Researcher: The target is CUB domain-containing protein from Branchiostoma floridae, and the binder is a 72-residue minibinder.

Target sequence: MSSVSCSNPAVLTGSSGNFTSPGYPGNYPNNARCSWLITVNSDKVVVIRFISFNLEYDSQCDYDSLTVHDGTNAAAPVLATLCGTSAGPVSTTGNNAFLLFTTDYSETESGFLATFTAEDPPRK

Starting binder sequence: QYNFSAAERAFKARMLKPLIAELEKRVAAERGPEAEISFAEYEPFVRERLRALGYGEEEIERFIAILREILQ

Co-folded model of the target and the binder:
Amino acid sequence: MSSVSCSNPAVLTGSSGNFTSPGYPGNYPNNARCSWLITVNSDKVVVIRFISFNLEYDSQCDYDSLTVHDGTNAAAPVLATLCGTSAGPVSTTGNNAFLLFTTDYSETESGFLATFTAEDPPRK
Amino acid sequence: QYNFSAAERAFKARMLKPLIAELEKRVAAERGPEAEISFAEYEPFVRERLRALGYGEEEIERFIAILREILQ
């Protein structure tokens, strides 16, 4: 079964912005594989917040998931793997975040509307 | 038991530190600066704050595992 690609990856820059699952506010498609690379100023970190979030729930997020990576690509360390009906903020250690949204062959939900901001790194 | 990358561990520890500090400050004000706080007191407080921040229950369980490590 072929996957649906939203972009490869969508590149987002600046001090803030937003992004959504494909089809938002409508349901995201089956077999999606979408990615975003967020790059902010090198002295900042990326903070991602979700205004809305509804992905097919699974206790391990094995079906539909949004995975947030601390770096520029999917090989970078995972910060969170998200599904279900809510998601809290996620922050990176550096100025890059990479997100991968994958969905399986069935059952879809309304997806997400996310924001990012470039923020000062946490103090020690 | 969870597998945590160093990045996830660091991120979650950073989110937990202000919550830990908040409870410790409250307890010191209520019971004195030498009062000890059990894990049974930290856990529900942290869960409540994480829910308010929007974390889902599975993510909260990952946070609680790291909280347990921090407080060991």

Modeller: Nothing here is measured: the structures are model-generated, and the binding effects are predictions from scoring those modelled interfaces.

Researcher: The first trial is K12Q/G56V. K12 is on the binder's helix 1, lightly touching the target's L79, and G56 is in a binder loop, just brushing the target's S86. Does K12Q/G56V strengthen the binding of the binder to the target?

Modeller: No, binding is predicted to get much weaker, so the starting design remains the current lead. The model doesn't settle on a reliable placement for this variant, so its new contacts can't be read. One possible reason is that valine puts bulk where glycine had none, but the two mutations came together and neither can be blamed alone.

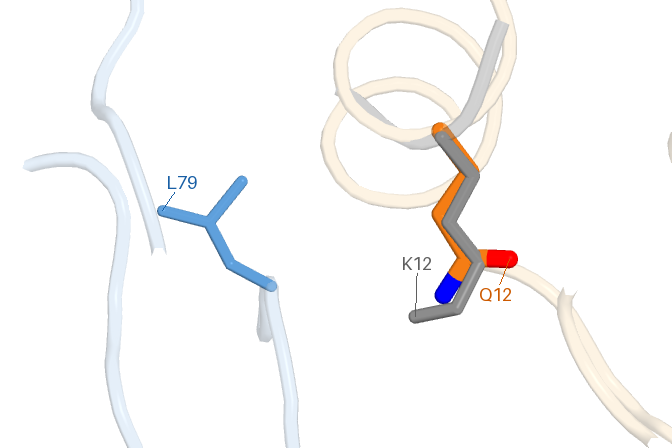
K12Q, with the old side chain in gray, the new one in orange and the target's L79 in blue, laid onto the earlier design's pose. In every panel, a dashed line is a polar contact in that particular model; a bond that most other predictions lack is treated as absent in the text.

Researcher: Next is E58R, on helix 3 of the binder. E58 hydrogen-bonds to the target's Y57 and packs against Y57 and S59. True or false: the E58R variant binds the target less tightly than the current lead does.

Modeller: False; it is predicted to bind far more tightly, and E58R becomes the current lead. R58 gives up the hydrogen bond to Y57 and packs against C61 instead. The likely reason is charge: this target loop carries acidic residues, D58 and D62, which should suit a positive side chain better than a negative one.

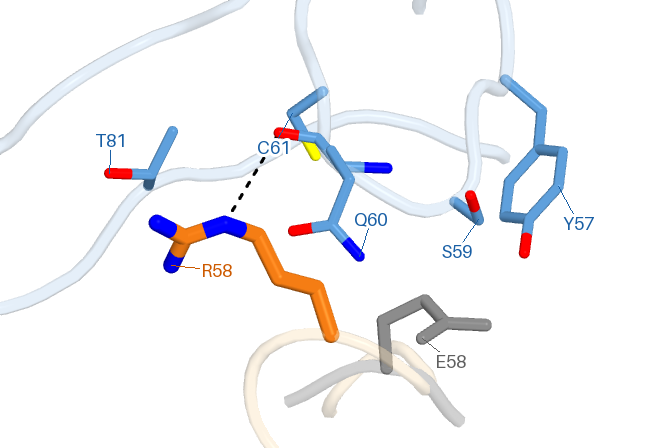
E58R beside the target's Y57, S59, Q60, C61 and T81.

Researcher: Now the neighbouring position, E59L. E59 is also on helix 3 and makes only slight contact with the target's A80, T81 and L82. Tighter or looser binding after E59L?

Modeller: Looser, and by a wide margin in the predictions, so the current lead stays. L59 does pack against A80, while E8 on helix 1 loses its packing on the target's L79. The contacts don't fully explain so large a drop; the loss of a charged, polar side chain may be part of it.

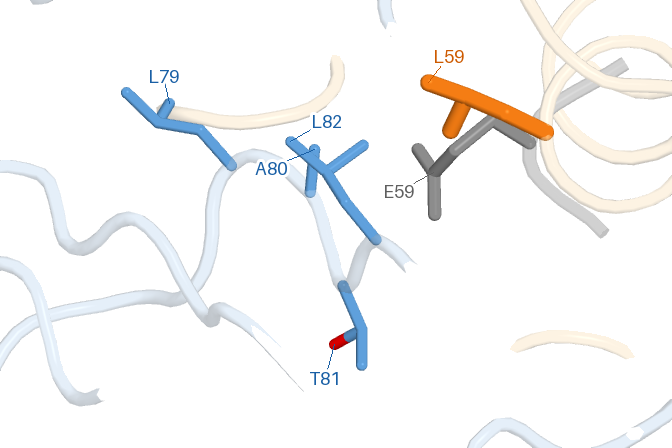
E59L near the target's L79, A80, T81 and L82.

Researcher: The next trial is G54S/Y55H, in the loop before helix 3. The backbone of G54 hydrogen-bonds to the target's S86, A87 and G88. Y55 packs against G88 and P89, and its side chain hydrogen-bonds to the backbone of P89. I'm deciding whether to order the G54S/Y55H variant of this binder. Does it bind the target better or worse than the current lead?

Modeller: Worse; predicted binding drops sharply, and the current lead is unchanged. The modelled placement is too uncertain to say what S54 and H55 touch. Histidine is smaller and more polar than tyrosine, which may cost packing on P89, but this pair doesn't show which mutation does the harm.

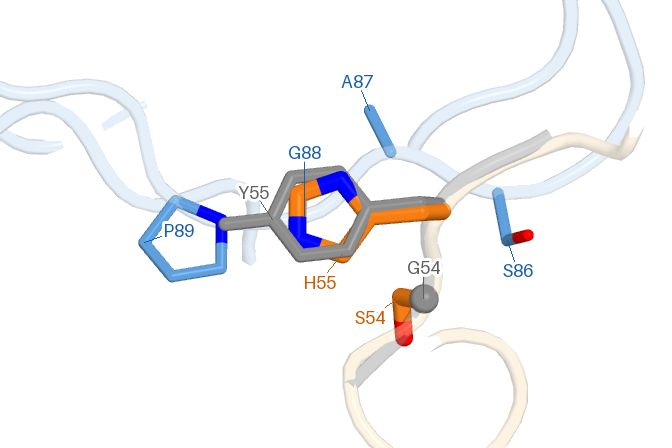
G54S and Y55H by the target's S86, A87, G88 and P89, laid onto the earlier design's pose.

Researcher: Then A10I/E57Q. A10 is on helix 1 and just grazes the target's T93. E57 is on helix 3 and has no steady contact with the target. Any binding benefit from A10I/E57Q?

Modeller: Yes, a predicted benefit, and a clear one, so this variant becomes the current lead. I10 now packs against T93, Q57 touches Y57 only lightly, and E8 loses its packing on L79. The larger hydrophobic side chain at 10 probably helps by covering more of T93, though the trial can't separate its share from that of E57Q.

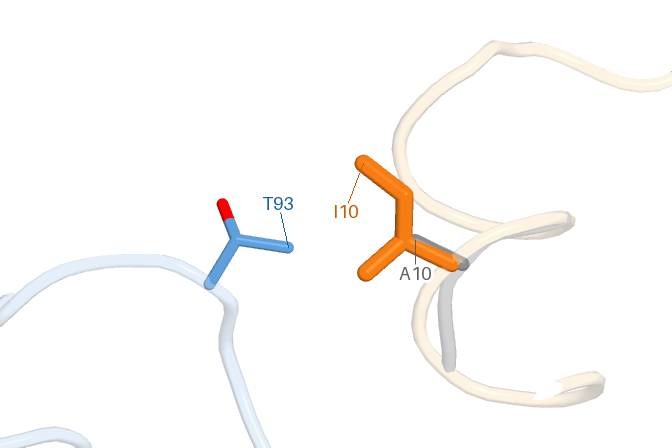
A10I facing the target's T93.

Researcher: Back to position 12 on helix 1, with K12R. In the current lead, the K12 side chain hydrogen-bonds to the backbone of the target's L79. Does K12R strengthen the binding of the binder to the target?

Modeller: No, binding is predicted to stay about the same, and the current lead is kept. R12 makes the same hydrogen bond to the L79 backbone, while R58 and E59 rearrange slightly around A80, T81 and L82. Both side chains are long and positively charged, which probably explains why the swap is neutral.

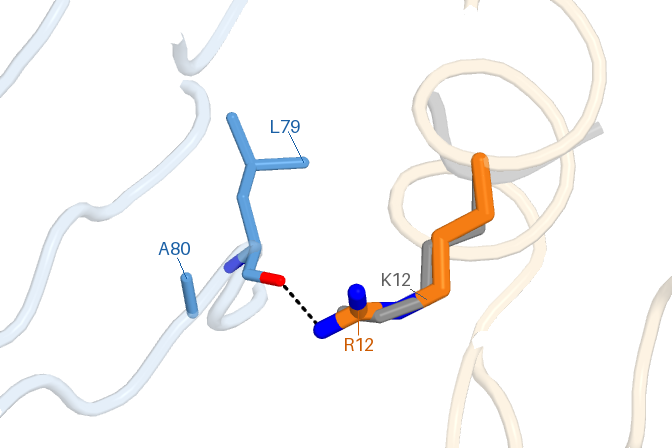
K12R next to the target's L79 and A80.

Researcher: The next trial is I10V/R58A. I10 packs against the target's T93 from helix 1, and R58 packs against Q60, C61 and T81 from helix 3. True or false: the I10V/R58A variant binds the target less tightly than the current lead does.

Modeller: True, it is predicted to bind much less tightly, so the current lead stands. V10 still packs against T93, but A58 only grazes S59, and E59 loses a hydrogen bond to the backbone of T81. Alanine has neither the length nor the charge of arginine, a likely reason for the loss, although I10V may contribute too.

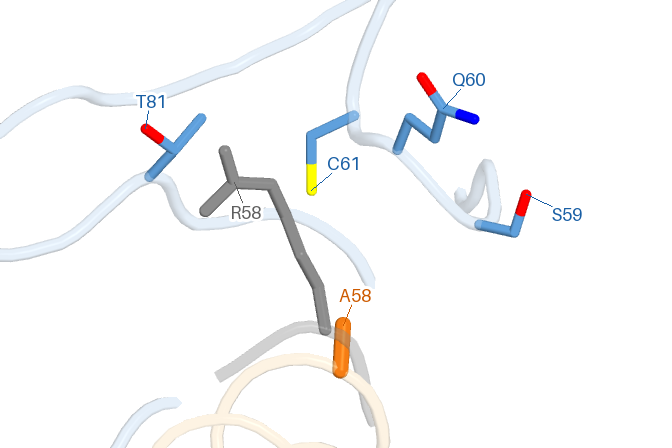
R58A beside the target's S59, Q60, C61 and T81.

Researcher: Now A7M/R58L. A7, near the start of helix 1, packs against the target's D70 and P77. R58 has the contacts just described, with Q60, C61 and T81. Tighter or looser binding after A7M/R58L?

Modeller: Looser, by a large predicted margin; the current lead holds. M7 keeps D70 and P77 and adds T93, while L58 shifts to Y57 and S59. Elsewhere, I10 loses T93, and F11 loses L79 and P89. Leucine removes the positive charge at 58, and the larger side chain at 7 may disturb its neighbours, but the pair doesn't say which matters more.

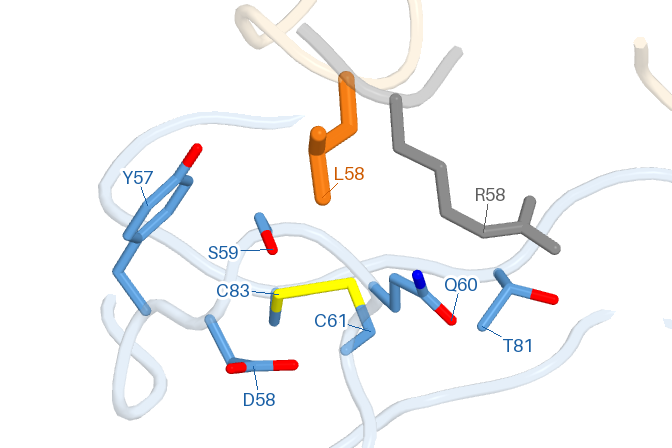
R58L among the target's Y57, D58, S59, Q60, C61, T81 and C83.

Researcher: Next is F11A, in the middle of the helix 1 contact. F11 packs against the target's L79, P89, V90 and S91. I'm deciding whether to order the F11A variant of this binder. Does it bind the target better or worse than the current lead?

Modeller: Worse; binding is predicted to fall steeply, and the current lead remains. A11 only brushes L79, S91 and T93, and R58 also loses its packing on Q60 and T81. The simplest reading is that alanine is too small to replace the broad hydrophobic surface of phenylalanine.

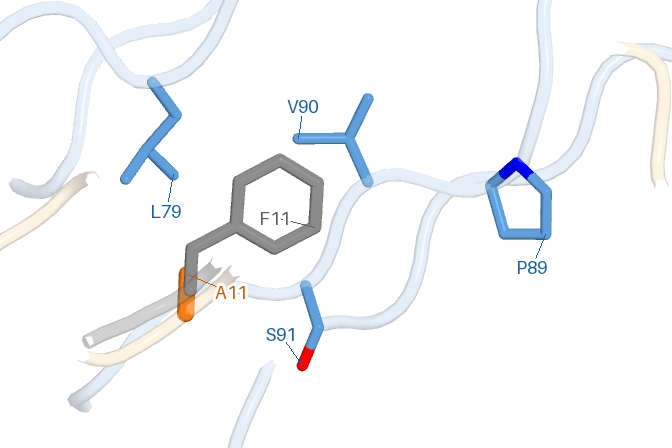
F11A by the target's L79, P89, V90 and S91.

Researcher: Y55H comes next, this time by itself. Y55 packs against the target's G88 and P89, with its side chain hydrogen-bonded to the P89 backbone. Any binding benefit from Y55H?

Modeller: None. It's a liability, with a large predicted loss, and the current lead stays. The placement is again too uncertain to describe H55's contacts. This does show that Y55H is damaging without G54S, probably because histidine offers a smaller, more polar ring than tyrosine.

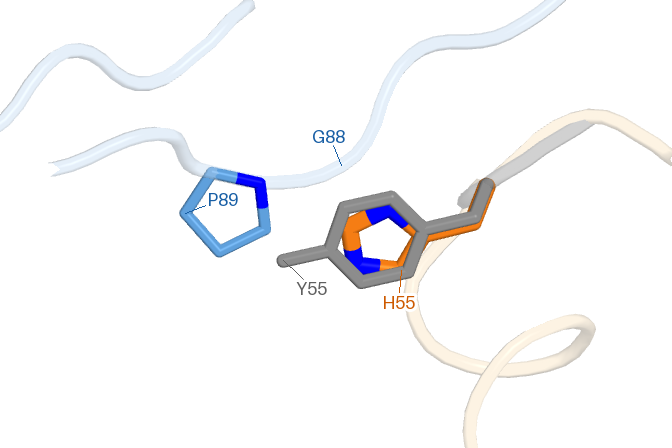
Y55H near the target's G88 and P89, laid onto the earlier design's pose.

Researcher: Position 58 again, with R58D. R58 packs against the target's Q60, C61 and T81. Does R58D strengthen the binding of the binder to the target?

Modeller: No, binding is predicted to get far weaker, and the current lead is unchanged. D58 on the binder packs only against S59, and E59 loses its hydrogen bond to the T81 backbone. A short, negative side chain beside an acidic target loop likely suffers from both lost reach and repulsion.

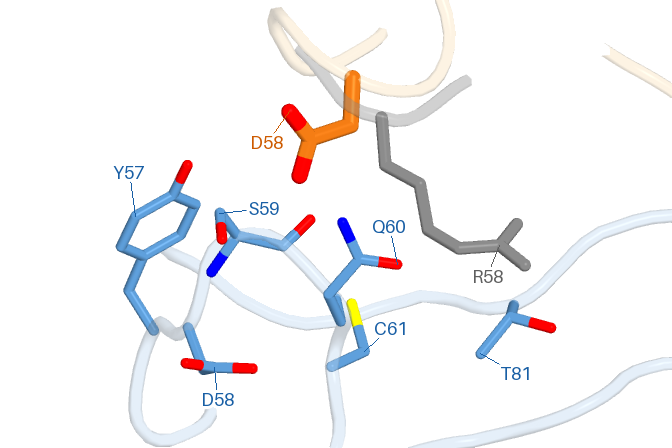
R58D beside the target's Y57, D58, S59, Q60, C61 and T81.

Researcher: What about R58M, at the same position and starting from the same contacts with Q60, C61 and T81? True or false: the R58M variant binds the target less tightly than the current lead does.

Modeller: True, it is predicted to bind less tightly, though the drop is more moderate than with R58D. The current lead stays. M58 still packs against Q60, C61 and T81, so lost contact isn't the explanation. What is missing is arginine's positive charge, which is the likely reason.

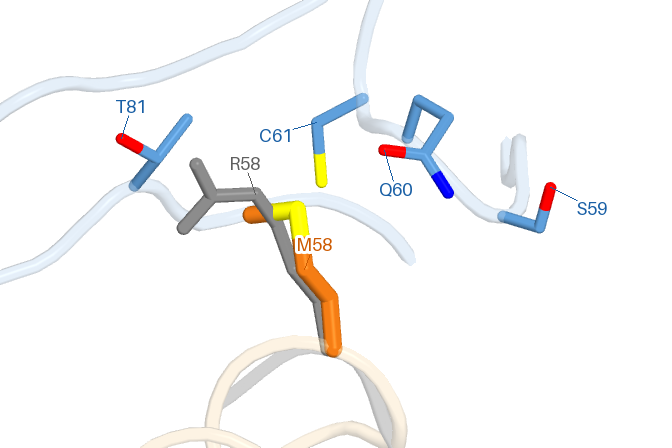
R58M facing the target's S59, Q60, C61 and T81.

Researcher: Now F11M/R14I, both on helix 1. F11 packs against the target's L79, P89, V90 and S91, and R14 packs against P122. Tighter or looser binding after F11M/R14I?

Modeller: Looser, with a large predicted drop, so the current lead is kept. M11 holds L79 and S91 but loses P89 and V90, while I14 still packs against P122. The whole binder also shifts, costing A7 its contact with P77, I10 its contact with T93 and R58 its contact with T81. Losing the aromatic ring at 11 may be the cause, but this pair can't confirm it.

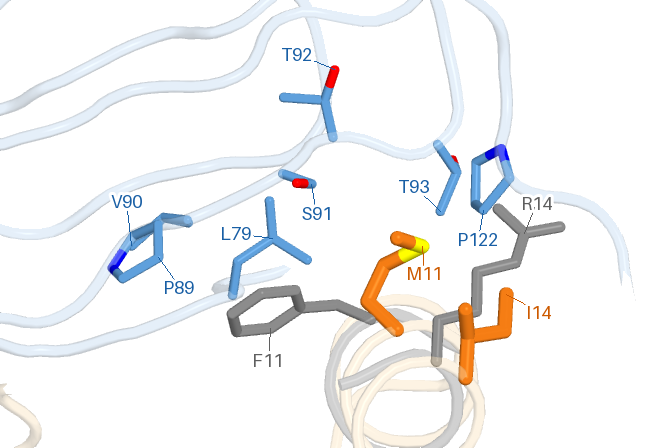
F11M and R14I around the target's L79, P89, V90, S91, T92, T93 and P122.

Researcher: Then F11M alone, with the same starting contacts at L79, P89, V90 and S91. I'm deciding whether to order the F11M variant of this binder. Does it bind the target better or worse than the current lead?

Modeller: Worse; predicted binding again drops a long way, and the current lead stands. M11 packs against L79 and S91 only, although E8 gains packing on L79 and M15 on P89. So F11M is harmful without R14I, and those gains don't make up for it. Methionine is hydrophobic too, which suggests that the flat aromatic ring matters here.

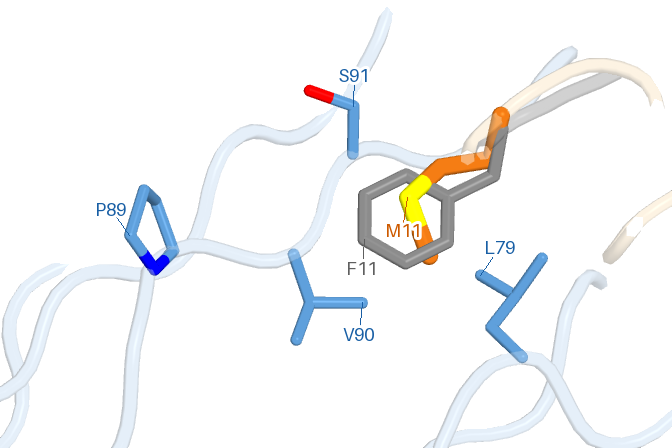
F11M next to the target's L79, P89, V90 and S91.

Researcher: Next, A7G on helix 1. A7 packs against the target's D70 and P77. Any binding benefit from A7G?

Modeller: None. It's a liability, with a clear predicted loss, and the current lead stays. G7 only skims D70, L79 and T93, even though S5 gains packing on P77 and E8 on L79. Glycine has no side chain to pack with and tends to loosen a helix, so either could be behind the loss.

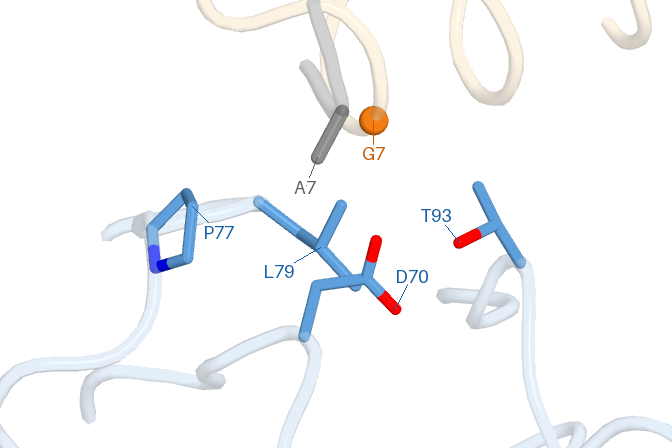
A7G near the target's D70, P77, L79 and T93.

Researcher: And R14M/Y55D? R14 packs against the target's P122. Y55 packs against G88 and P89 and hydrogen-bonds to the P89 backbone. Does R14M/Y55D strengthen the binding of the binder to the target?

Modeller: No, binding is predicted to be much weaker, and the current lead is unchanged. M14 still packs against P122, but D55 only brushes S86, A87 and G88. Aspartate lacks tyrosine's aromatic surface, which probably accounts for much of the loss, though R14M isn't tested separately.

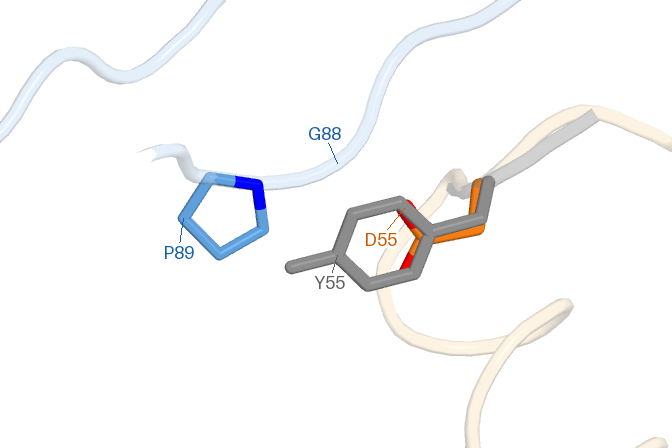
Y55D by the target's G88 and P89.

Researcher: Which design is best overall?

Modeller: The one from the A10I/E57Q trial, which carries E58R, A10I and E57Q. It is predicted to bind far better than the starting design.

Final binder sequence: QYNFSAAERIFKARMLKPLIAELEKRVAAERGPEAEISFAEYEPFVRERLRALGYGQREIERFIAILREILQ

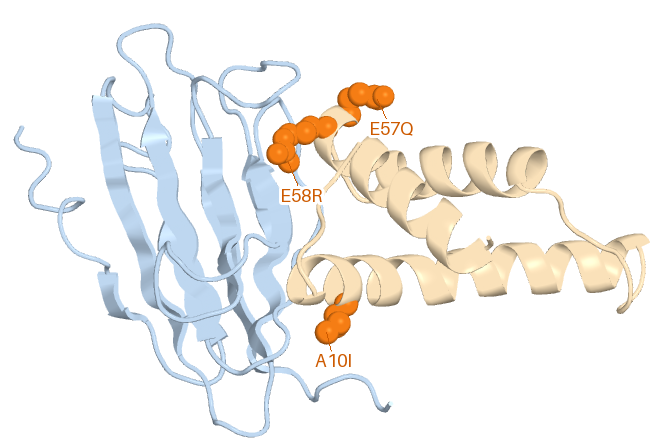
The whole final complex, with the target in pale blue, the binder in pale orange and the side chains that differ from the start as orange spheres.

Researcher: So what does this target want from a binder?

Modeller: The predictions favor a large aromatic side chain at 11, set against L79, P89, V90 and S91. Alanine and methionine both cost a lot there. They also favor tyrosine at 55, against G88 and P89: histidine alone is very damaging, and aspartate fares badly alongside R14M.

Position 58 calls for a long, positive side chain near the acidic loop around C61. Glutamate and aspartate are poor choices, and methionine falls short even with its contacts intact. Alanine and leucine also do badly, though each was tried with a second mutation.

At 12, lysine and arginine serve equally well, both reaching the L79 backbone. Glutamine is doubtful, since it was tested only with G56V. At 59, keep the glutamate, because leucine is much worse. At 7, a small alanine suits D70 and P77: glycine is too little, and methionine is unproven, as it came with R58L.

Some lessons stay tentative. Isoleucine at 10 looks useful against T93, but it arrived with E57Q. G54 makes backbone hydrogen bonds to S86, A87 and G88 and is best left alone, although its only replacement came with Y55H. R14 packs against P122, yet isoleucine and methionine keep that contact, and neither was tried alone, so its importance is open.